The target is an ABM domain-containing protein from a Gammaproteobacteria bacterium.

Target sequence: MPEEDNLVAHFCTYKRWQLRDRDNLEALRKLVAEEIVPRYAILPGCQKLSLELIDESDAVLTIQVWDDRTTWETVLQSEAYARWFREYQPILELWDELAIFVDEWTADALGIDPPGQSD

Starting minibinder sequence: MEILELSEKQRKEAKEFLKRLIKKGKGSYKDAKAFAKELAKDNKDSDSESLREFLEQVIVNFFFGGSLLALLFRAD

Computed backbone of the complex, before any changes:
Amino acid sequence: MPEEDNLVAHFCTYKRWQLRDRDNLEALRKLVAEEIVPRYAILPGCQKLSLELIDESDAVLTIQVWDDRTTWETVLQSEAYARWFREYQPILELWDELAIFVDEWTADALGIDPPGQSD
Amino acid sequence: MEILELSEKQRKEAKEFLKRLIKKGKGSYKDAKAFAKELAKDNKDSDSESLREFLEQVIVNFFFGGSLLALLFRAD
């Protein structure tokens, strides 16, 4: 019988950012790909970090997928993350030249995906 | 730097800090750091450097690592 863990598949965090200049998108993409994704990839339980352009706006969405909420909370309180904080400040300074935070939310991603490929 | 040792007053101030950042649309890292410094200077109950360091950790978590949940963890 499936356990209750199958109801909640992942934990997701979402942040919306307004580009300071529309031309900053490519620089932001490169910063995410080259500096941010590799650093998140080594954190325990971080499955994915992605960047999406929101519709016809000058806004982007950063999405983090974690194994579960408890893993995310544990990592945020770890010594590894505290040490990582200082390494991240230069990245945040570069980011700050490109985009401004708008809002955030979190969600449990429910397991509704079909087992195979869809149409 | 550790999120675990905030007083009840510091936790309340950190929550208000994040709410004010979001409400006012002040989403630059530079502005968030400046606001954290100002909030820490007004704190009479504890070492202002310790509060500033905590709020800067909150900012990093807020921007890249998480949300208000990191602040609420200590309450339980």

All structures and binding outcomes here come from computer prediction, not from measurement.

The first mutant makes Y29V in the binder's second helix, and E56Y and F63I in its third. The starting design has no reliable placement on the target, so the old residues have no assignable partners. Next to the parent sequence, meaning the best design so far, this variant is predicted to bind worse. It too lacks a reliable placement, leaving no contacts to explain the result. Like any mutant that falls short, it is dropped.

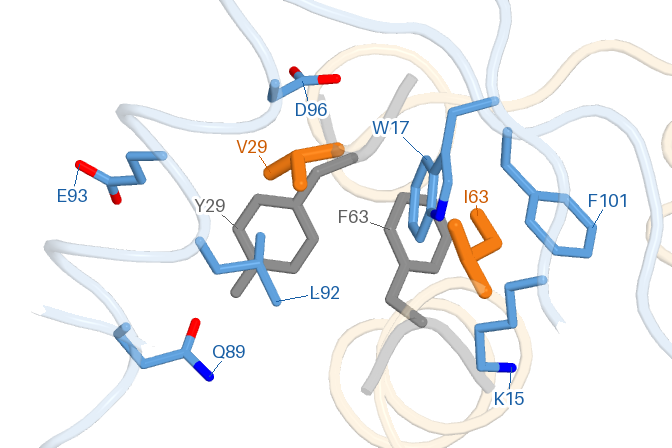
Y29V and F63I near target Trp17, Leu92 and Asp96, with old side chains in gray, new ones in orange and target residues in blue. Here and below, any dashes link polar atoms that lie close in one sampled model; the text goes by what most predictions agree on, which may be fewer bonds.

Next come G27S, in a loop, and E56A, F64I and G65S, in the third helix. With these replacements, the binder is predicted to hold the target less firmly. Both glycines give way to a less flexible residue, but without a settled complex no cause can be identified.

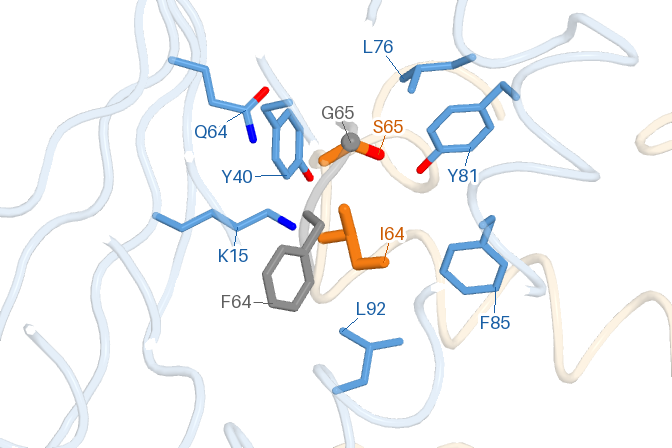
F64I and G65S near target Tyr40, Gln64 and Leu76.

F62M exchanges an aromatic ring in the third helix for a flexible, nonpolar chain. Versus the parent sequence, it is predicted to bind worse. The ring may be useful, although neither model shows dependably what it touches.

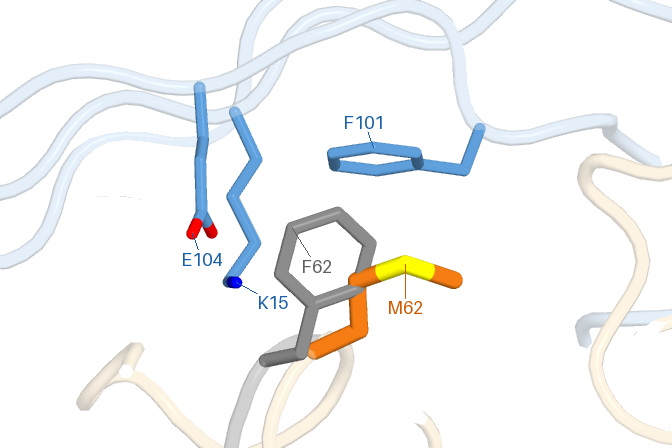
F62M near target Lys15, Phe101 and Glu104.

Another mutant combines F62T with S28T, in a loop, and A70E, in the fourth helix. Next to the parent sequence, its predicted binding is weaker. Its position on the target is uncertain, and the effect of losing the ring cannot be separated from the other replacements.

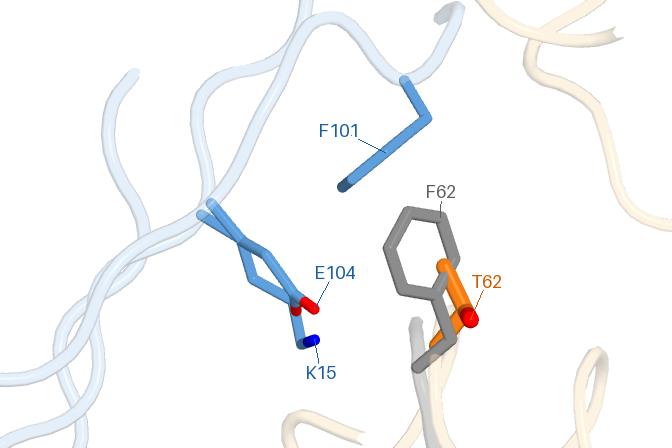
F62T near target Lys15, Phe101 and Glu104.

S28Y puts a large aromatic residue in place of a small polar one in the binder's loop. With S28Y, the binder is expected to hold the target less firmly. Again, no trustworthy interface emerges to say why.

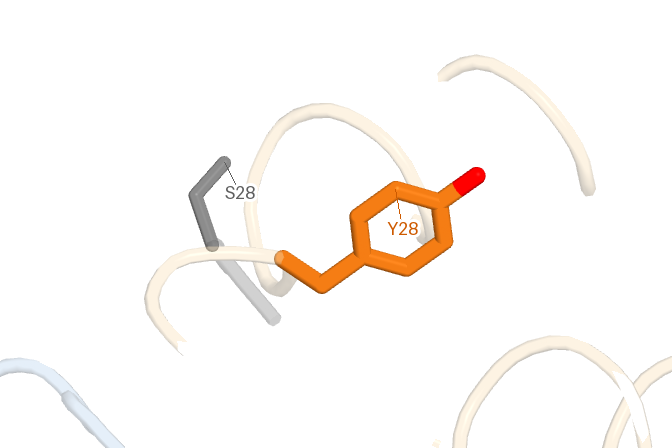
S28Y, with the old binder laid onto the new pose and no target residue close enough to draw.

G66V adds a branched side chain to the loop after the third helix. Versus the parent sequence, G66V is predicted to bind worse. Glycine can adopt backbone angles that valine cannot, which may matter here, but the placement remains unresolved.

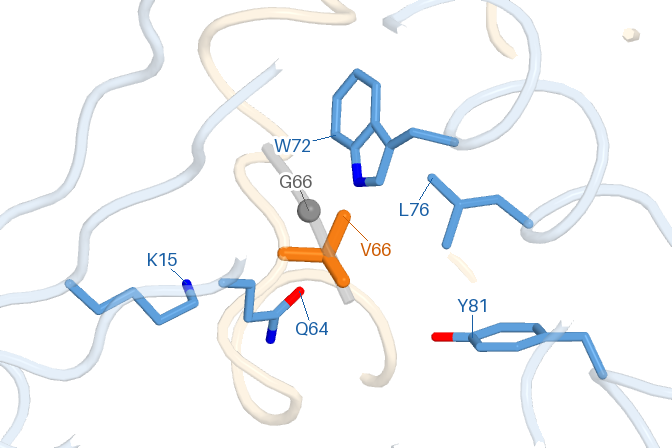
G66V near target Lys15, Trp72 and Leu76.

The following mutant carries I3E near the N-terminus, F64S and G65M in the third helix, and R74M in the fourth. None of the old residues has an established partner. Next to the parent sequence, this variant is predicted to bind better, and it becomes the new parent.

A defined interface now appears. Binder Met65 nestles among target Tyr40, Leu43, Trp66, Val75, Leu76, Tyr81 and Trp84, with a backbone hydrogen bond to Trp72. Binder Ser64 lies against target Trp84 and Tyr88 and makes backbone hydrogen bonds with Tyr40 and Gln64. Binder Met74 only grazes target Gln77, and Glu3 has no consistent partner. Methionine plausibly fills a hydrophobic pocket that glycine leaves empty, while the small serine may allow a closer approach. Since the replacements arrive together, neither can claim the gain.

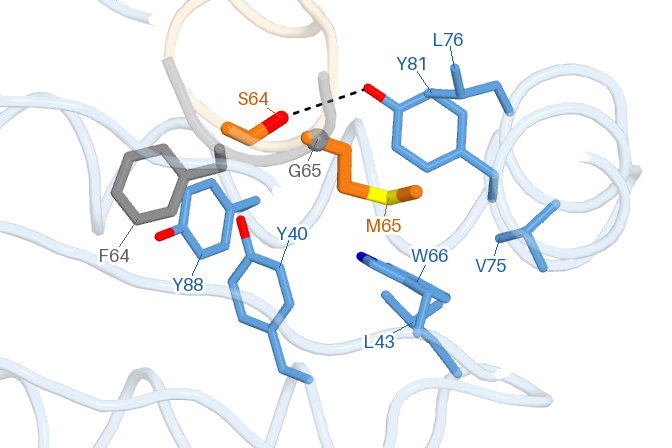
G65M and F64S among target Tyr40, Trp66, Val75, Leu76 and Tyr88.

Now consider N61I, S67T and A70V. Binder Asn61, in the third helix, brushes target Leu76, Tyr81 and Phe85. Binder Ser67, in the loop, brushes target Trp72, Glu104 and Thr106, and Ala70 rests on that same tryptophan. With these replacements, the binder is predicted to hold the target more firmly, and all are kept. Ile61 now leans on target Phe85 and Thr67 on target Trp72, whereas Val70 finds no regular partner and Met65 loses target Leu43. Added nonpolar surface beside aromatic rings is a likely benefit.

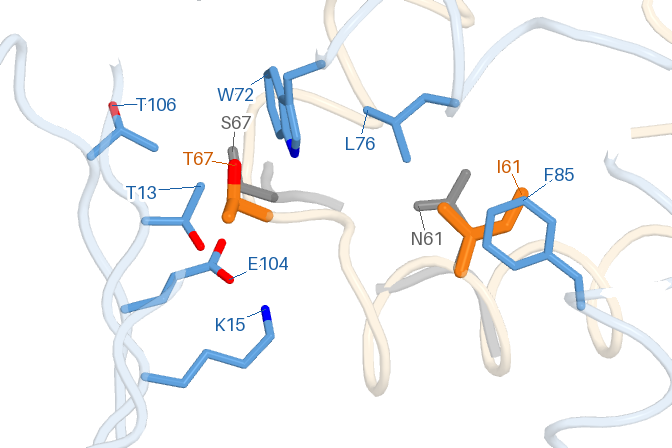
S67T and N61I near target Trp72, Phe85 and Glu104.

Y29F removes a hydroxyl from the second helix, where binder Tyr29 lies against target Leu92, Glu93 and Asp96 and forms a backbone hydrogen bond with Asp96. Versus the parent sequence, Y29F is predicted to bind better, and it is carried forward. Phe29 keeps the same contacts, so they do not explain the gain. Perhaps the hydroxyl costs something to desolvate and earns nothing in return.

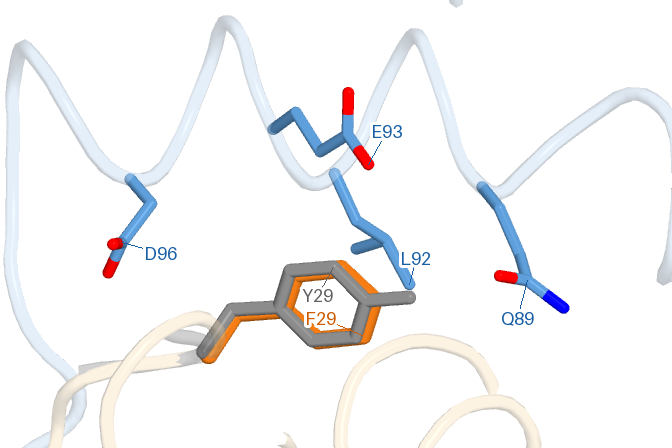
Y29F beside target Leu92, Glu93 and Asp96.

F73K changes a fourth-helix phenylalanine that only skims target Leu76. Next to the parent sequence, the F73K variant has stronger predicted binding and becomes the parent. Binder Lys73 forms a salt bridge with target Glu73. Nearby contacts shift too: binder Met65 gains target Leu76, while Ile61 loses it and Ser64 loses target Trp84. Trading a little-used hydrophobic ring for a complementary charge probably suits this acidic spot.

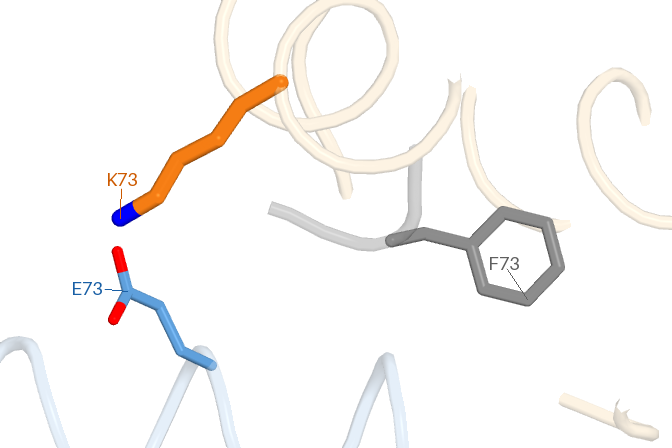
F73K and target Glu73, with the old binder laid onto the new pose.

The next mutant combines F63M, S64P, T67A and K73S. Binder Phe63 sits against target Trp17 and Leu92, and Ser64 bonds to target Tyr40 and Gln64. Binder Thr67 contacts target Trp72 and Glu104, and Lys73 supplies the salt bridge. With these replacements, the binder is predicted to hold the target far less firmly, and the defined complex disappears. Proline is a reasonable suspect because it lacks a backbone NH and strains helices, but the other replacements also remove useful groups.

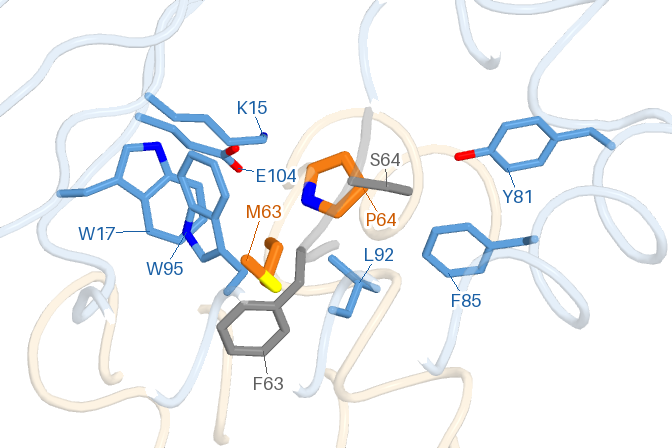
S64P and F63M near target Lys15, Trp17, Phe85 and Leu92.

I22E, S28E, F62W and T67I are made together. Binder Ile22, in the first helix, and Phe62 both contact target Phe101, and Phe62 also has a backbone hydrogen bond with target Lys15. Binder Ser28 hydrogen bonds to target Asp96, while Thr67 meets target Trp72 and Glu104. Versus the parent sequence, predicted binding is much worse, with no dependable placement. The glutamates would put charge beside a nonpolar ring and an aspartate, and the larger residues may crowd the interface.

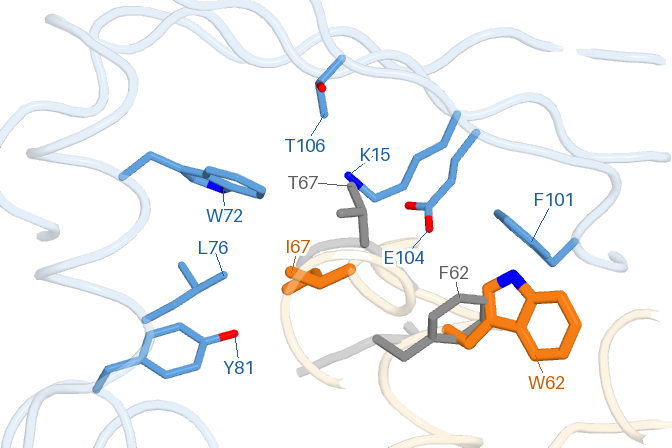
T67I and F62W near target Lys15, Trp72, Phe101 and Glu104.

Another mutant carries F29E, M65R, V70P and M74I. Binder Phe29 lies by target Leu92, Glu93 and Asp96, and Met65 fills the pocket. In this parent, Val70 contacts target Trp72 and Leu76, and Met74 contacts target Leu76 and Gln77. Next to the parent sequence, this variant is predicted to bind far worse and cannot be placed reliably. Each of several hazards could suffice: an acid facing acids, a charge in a hydrophobic pocket, or proline in a helix.

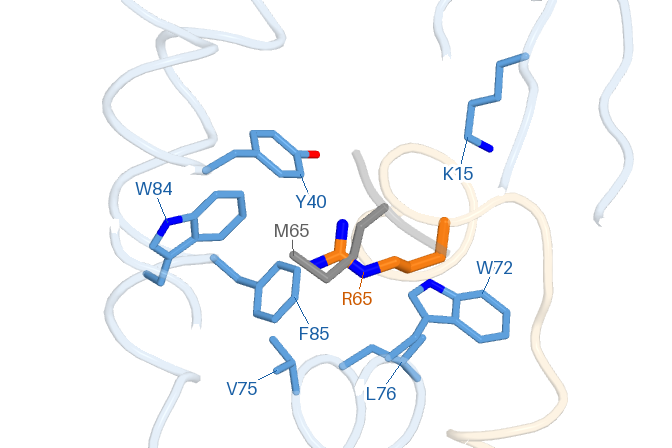
M65R among target Tyr40, Trp72, Leu76 and Trp84, with the variant laid onto the earlier design's pose.

Next are M1L, S28T, F29W and L68Q. Binder Met1 pairs backbone to backbone with target Ser78, Ser28 and Phe29 both bond to target Asp96, and Leu68, in the fourth helix, has a backbone hydrogen bond with target Glu104. With this set, the binder's predicted hold is much weaker, and its position becomes uncertain. Tryptophan may be too bulky for the phenylalanine site, though nothing isolates that effect.

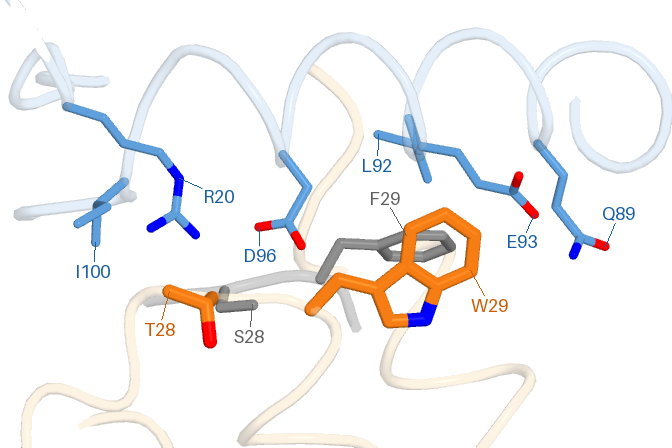
F29W and S28T near target Arg20, Leu92, Glu93 and Asp96.

E2Q, K33Y, F62V and F63L follow. Binder Glu2 lightly touches target Glu79 and Ala82, and Lys33, in the second helix, forms a salt bridge with target Glu93. Binder Phe62 rests on target Phe101, and Phe63 on target Trp17 and Leu92. Versus the parent sequence, this mutant is predicted to bind far worse, without a settled interface. Shrinking both rings while removing a charge pair probably sacrifices too much.

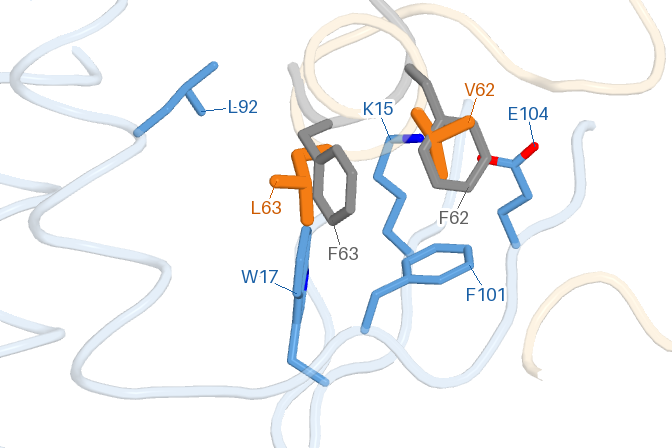
F63L and F62V near target Trp17, Leu92 and Phe101.

G66W changes only the binder's loop glycine, which makes a backbone hydrogen bond with target Lys15. Next to the parent sequence, the G66W variant is predicted to bind far worse. The new tryptophan reaches target Leu76, but the bond to Lys15 is gone. Binder Met65 loses target Phe85, Thr67 loses target Trp72, and Val70 loses target Leu76. Gains elsewhere, including a bond from binder Ser28 to target Arg20, evidently do not compensate. Together with G66V, this suggests that the turn needs glycine's small size or flexibility.

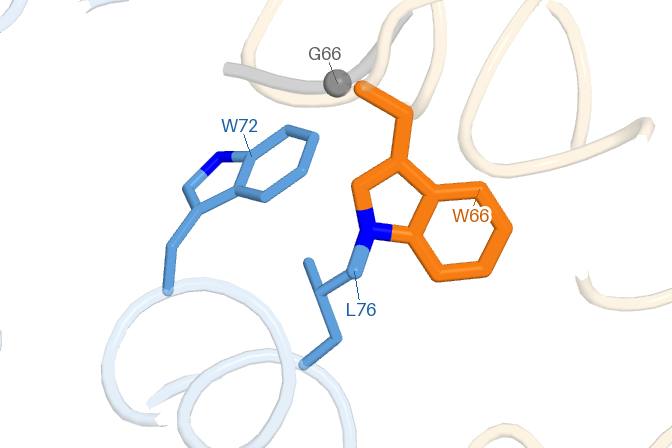
G66W beside target Trp72 and Leu76.

Now take M1Q, M65N, L68R and M74W. Binder Met1 bonds to target Ser78, Met65 occupies the pocket, Leu68 bonds to target Glu104, and Met74 lies on target Leu76 and Gln77. With these replacements, the binder is expected to hold the target far less firmly. Asn65 stays in the pocket and hydrogen bonds to target Tyr40 and Tyr81, but lacks methionine's contacts with Trp66, Val75 and Phe85. Arg68 keeps the bond to target Glu104, Gln1 loses its partner, and Trp74 merely grazes target Gln77. The new polar bonds probably cannot repay the lost hydrophobic contact.

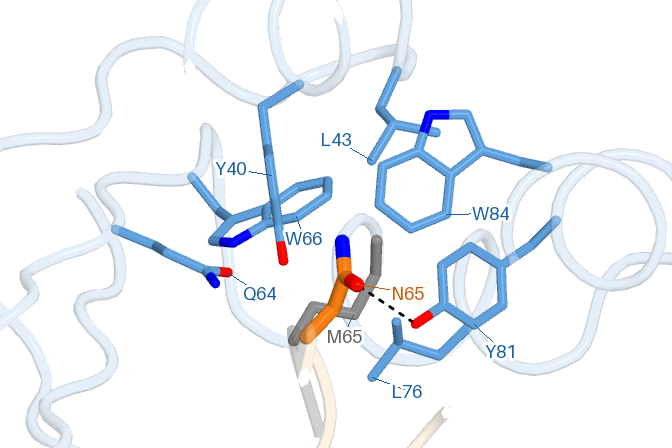
M65N among target Tyr40, Trp66, Tyr81 and Trp84.

K30A and K33N are then combined with M65V and L68Q. Binder Lys30 makes a backbone hydrogen bond with target Asp96 and Lys33 pairs with target Glu93, while Met65 and Leu68 engage the pocket and target Glu104, respectively. Versus the parent sequence, predicted binding is much worse, and no clear complex forms. Valine is nonpolar but may be too short for the pocket, and removing the lysines strips positive charge from beside an acidic patch.

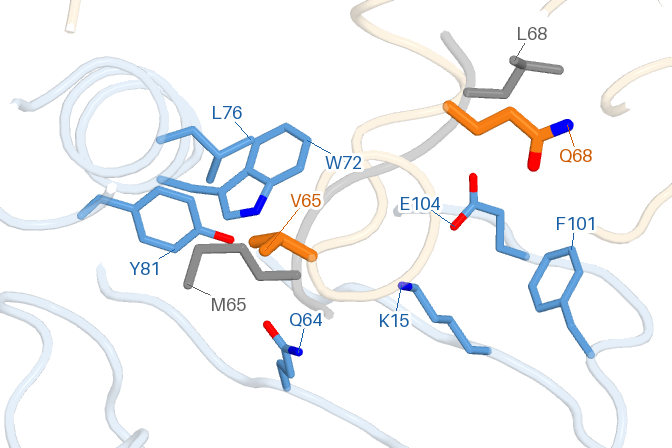
M65V and L68Q near target Trp72, Leu76, Tyr81 and Glu104.

Another mutant makes R20K and K23S in the first helix, F35Y in the second and V58A in the third. None of the old residues consistently touches the target. Next to the parent sequence, this variant is predicted to bind better, and all its replacements are kept. The new residues also stay clear of the target. Binder Met1 gains a backbone pairing with target Leu76, while the salt bridge from binder Lys73 to target Glu73 disappears. The contacts offer no clear explanation, so the effect may be indirect, through the binder's own fold.

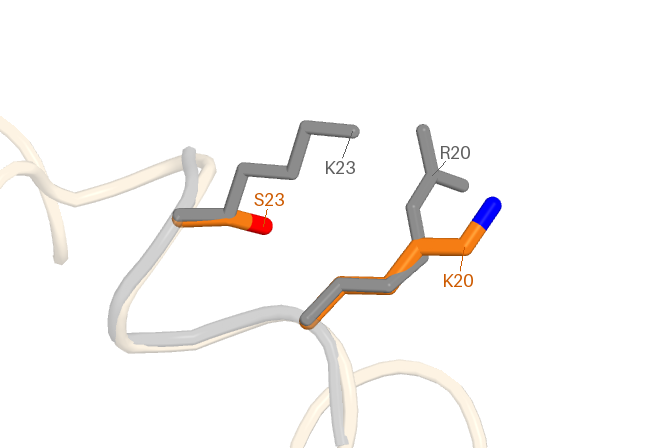
R20K and K23S, with no target residue close enough to draw.

This mutant is the best design overall, with a well-defined modelled interface and far better predicted binding than the start.

Final sequence: MEELELSEKQRKEAKEFLKKLISKGKGSFKDAKAYAKELAKDNKDSDSESLREFLEQAIVIFFSMGTLLVLLKMAD

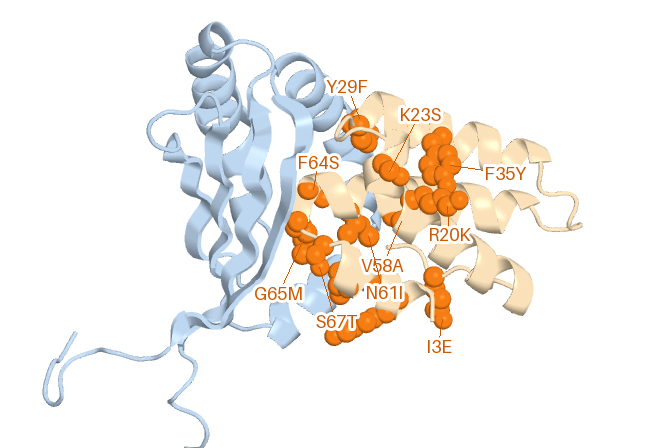
The whole final complex, with the target in pale blue, the binder in pale orange and side chains that differ from the start as orange spheres.

The predictions favor an interface centered on the end of the binder's third helix. Position 65 appears to want a long, uncharged, nonpolar side chain, here methionine, for the pocket formed by target Tyr40, Trp66, Val75, Leu76, Trp84 and Phe85. On either side, the favored residues are a small serine at 64 and glycine at 66. Binder Phe62, with Ile22, covers target Phe101, Phe63 meets target Trp17 and Leu92, and Val60 and Ile61 lie against target Phe85. Binder Thr67, Val70 and Met74 cover the surface around target Trp72 and Leu76.

At the acidic patch of target Glu93 and Asp96, the models favor binder Phe29, flanked by a hydrogen-bonding Ser28 and by Lys30 and Lys33. They also prefer lysine to phenylalanine at binder position 73, although its salt bridge does not persist.

The clearest thing to avoid is bulk at binder position 66. Evidence from combined replacements also argues, less directly, against charged, polar or short side chains at 65, smaller residues at 62 and 63, prolines in the contacting helices, and acidic residues facing target Asp96.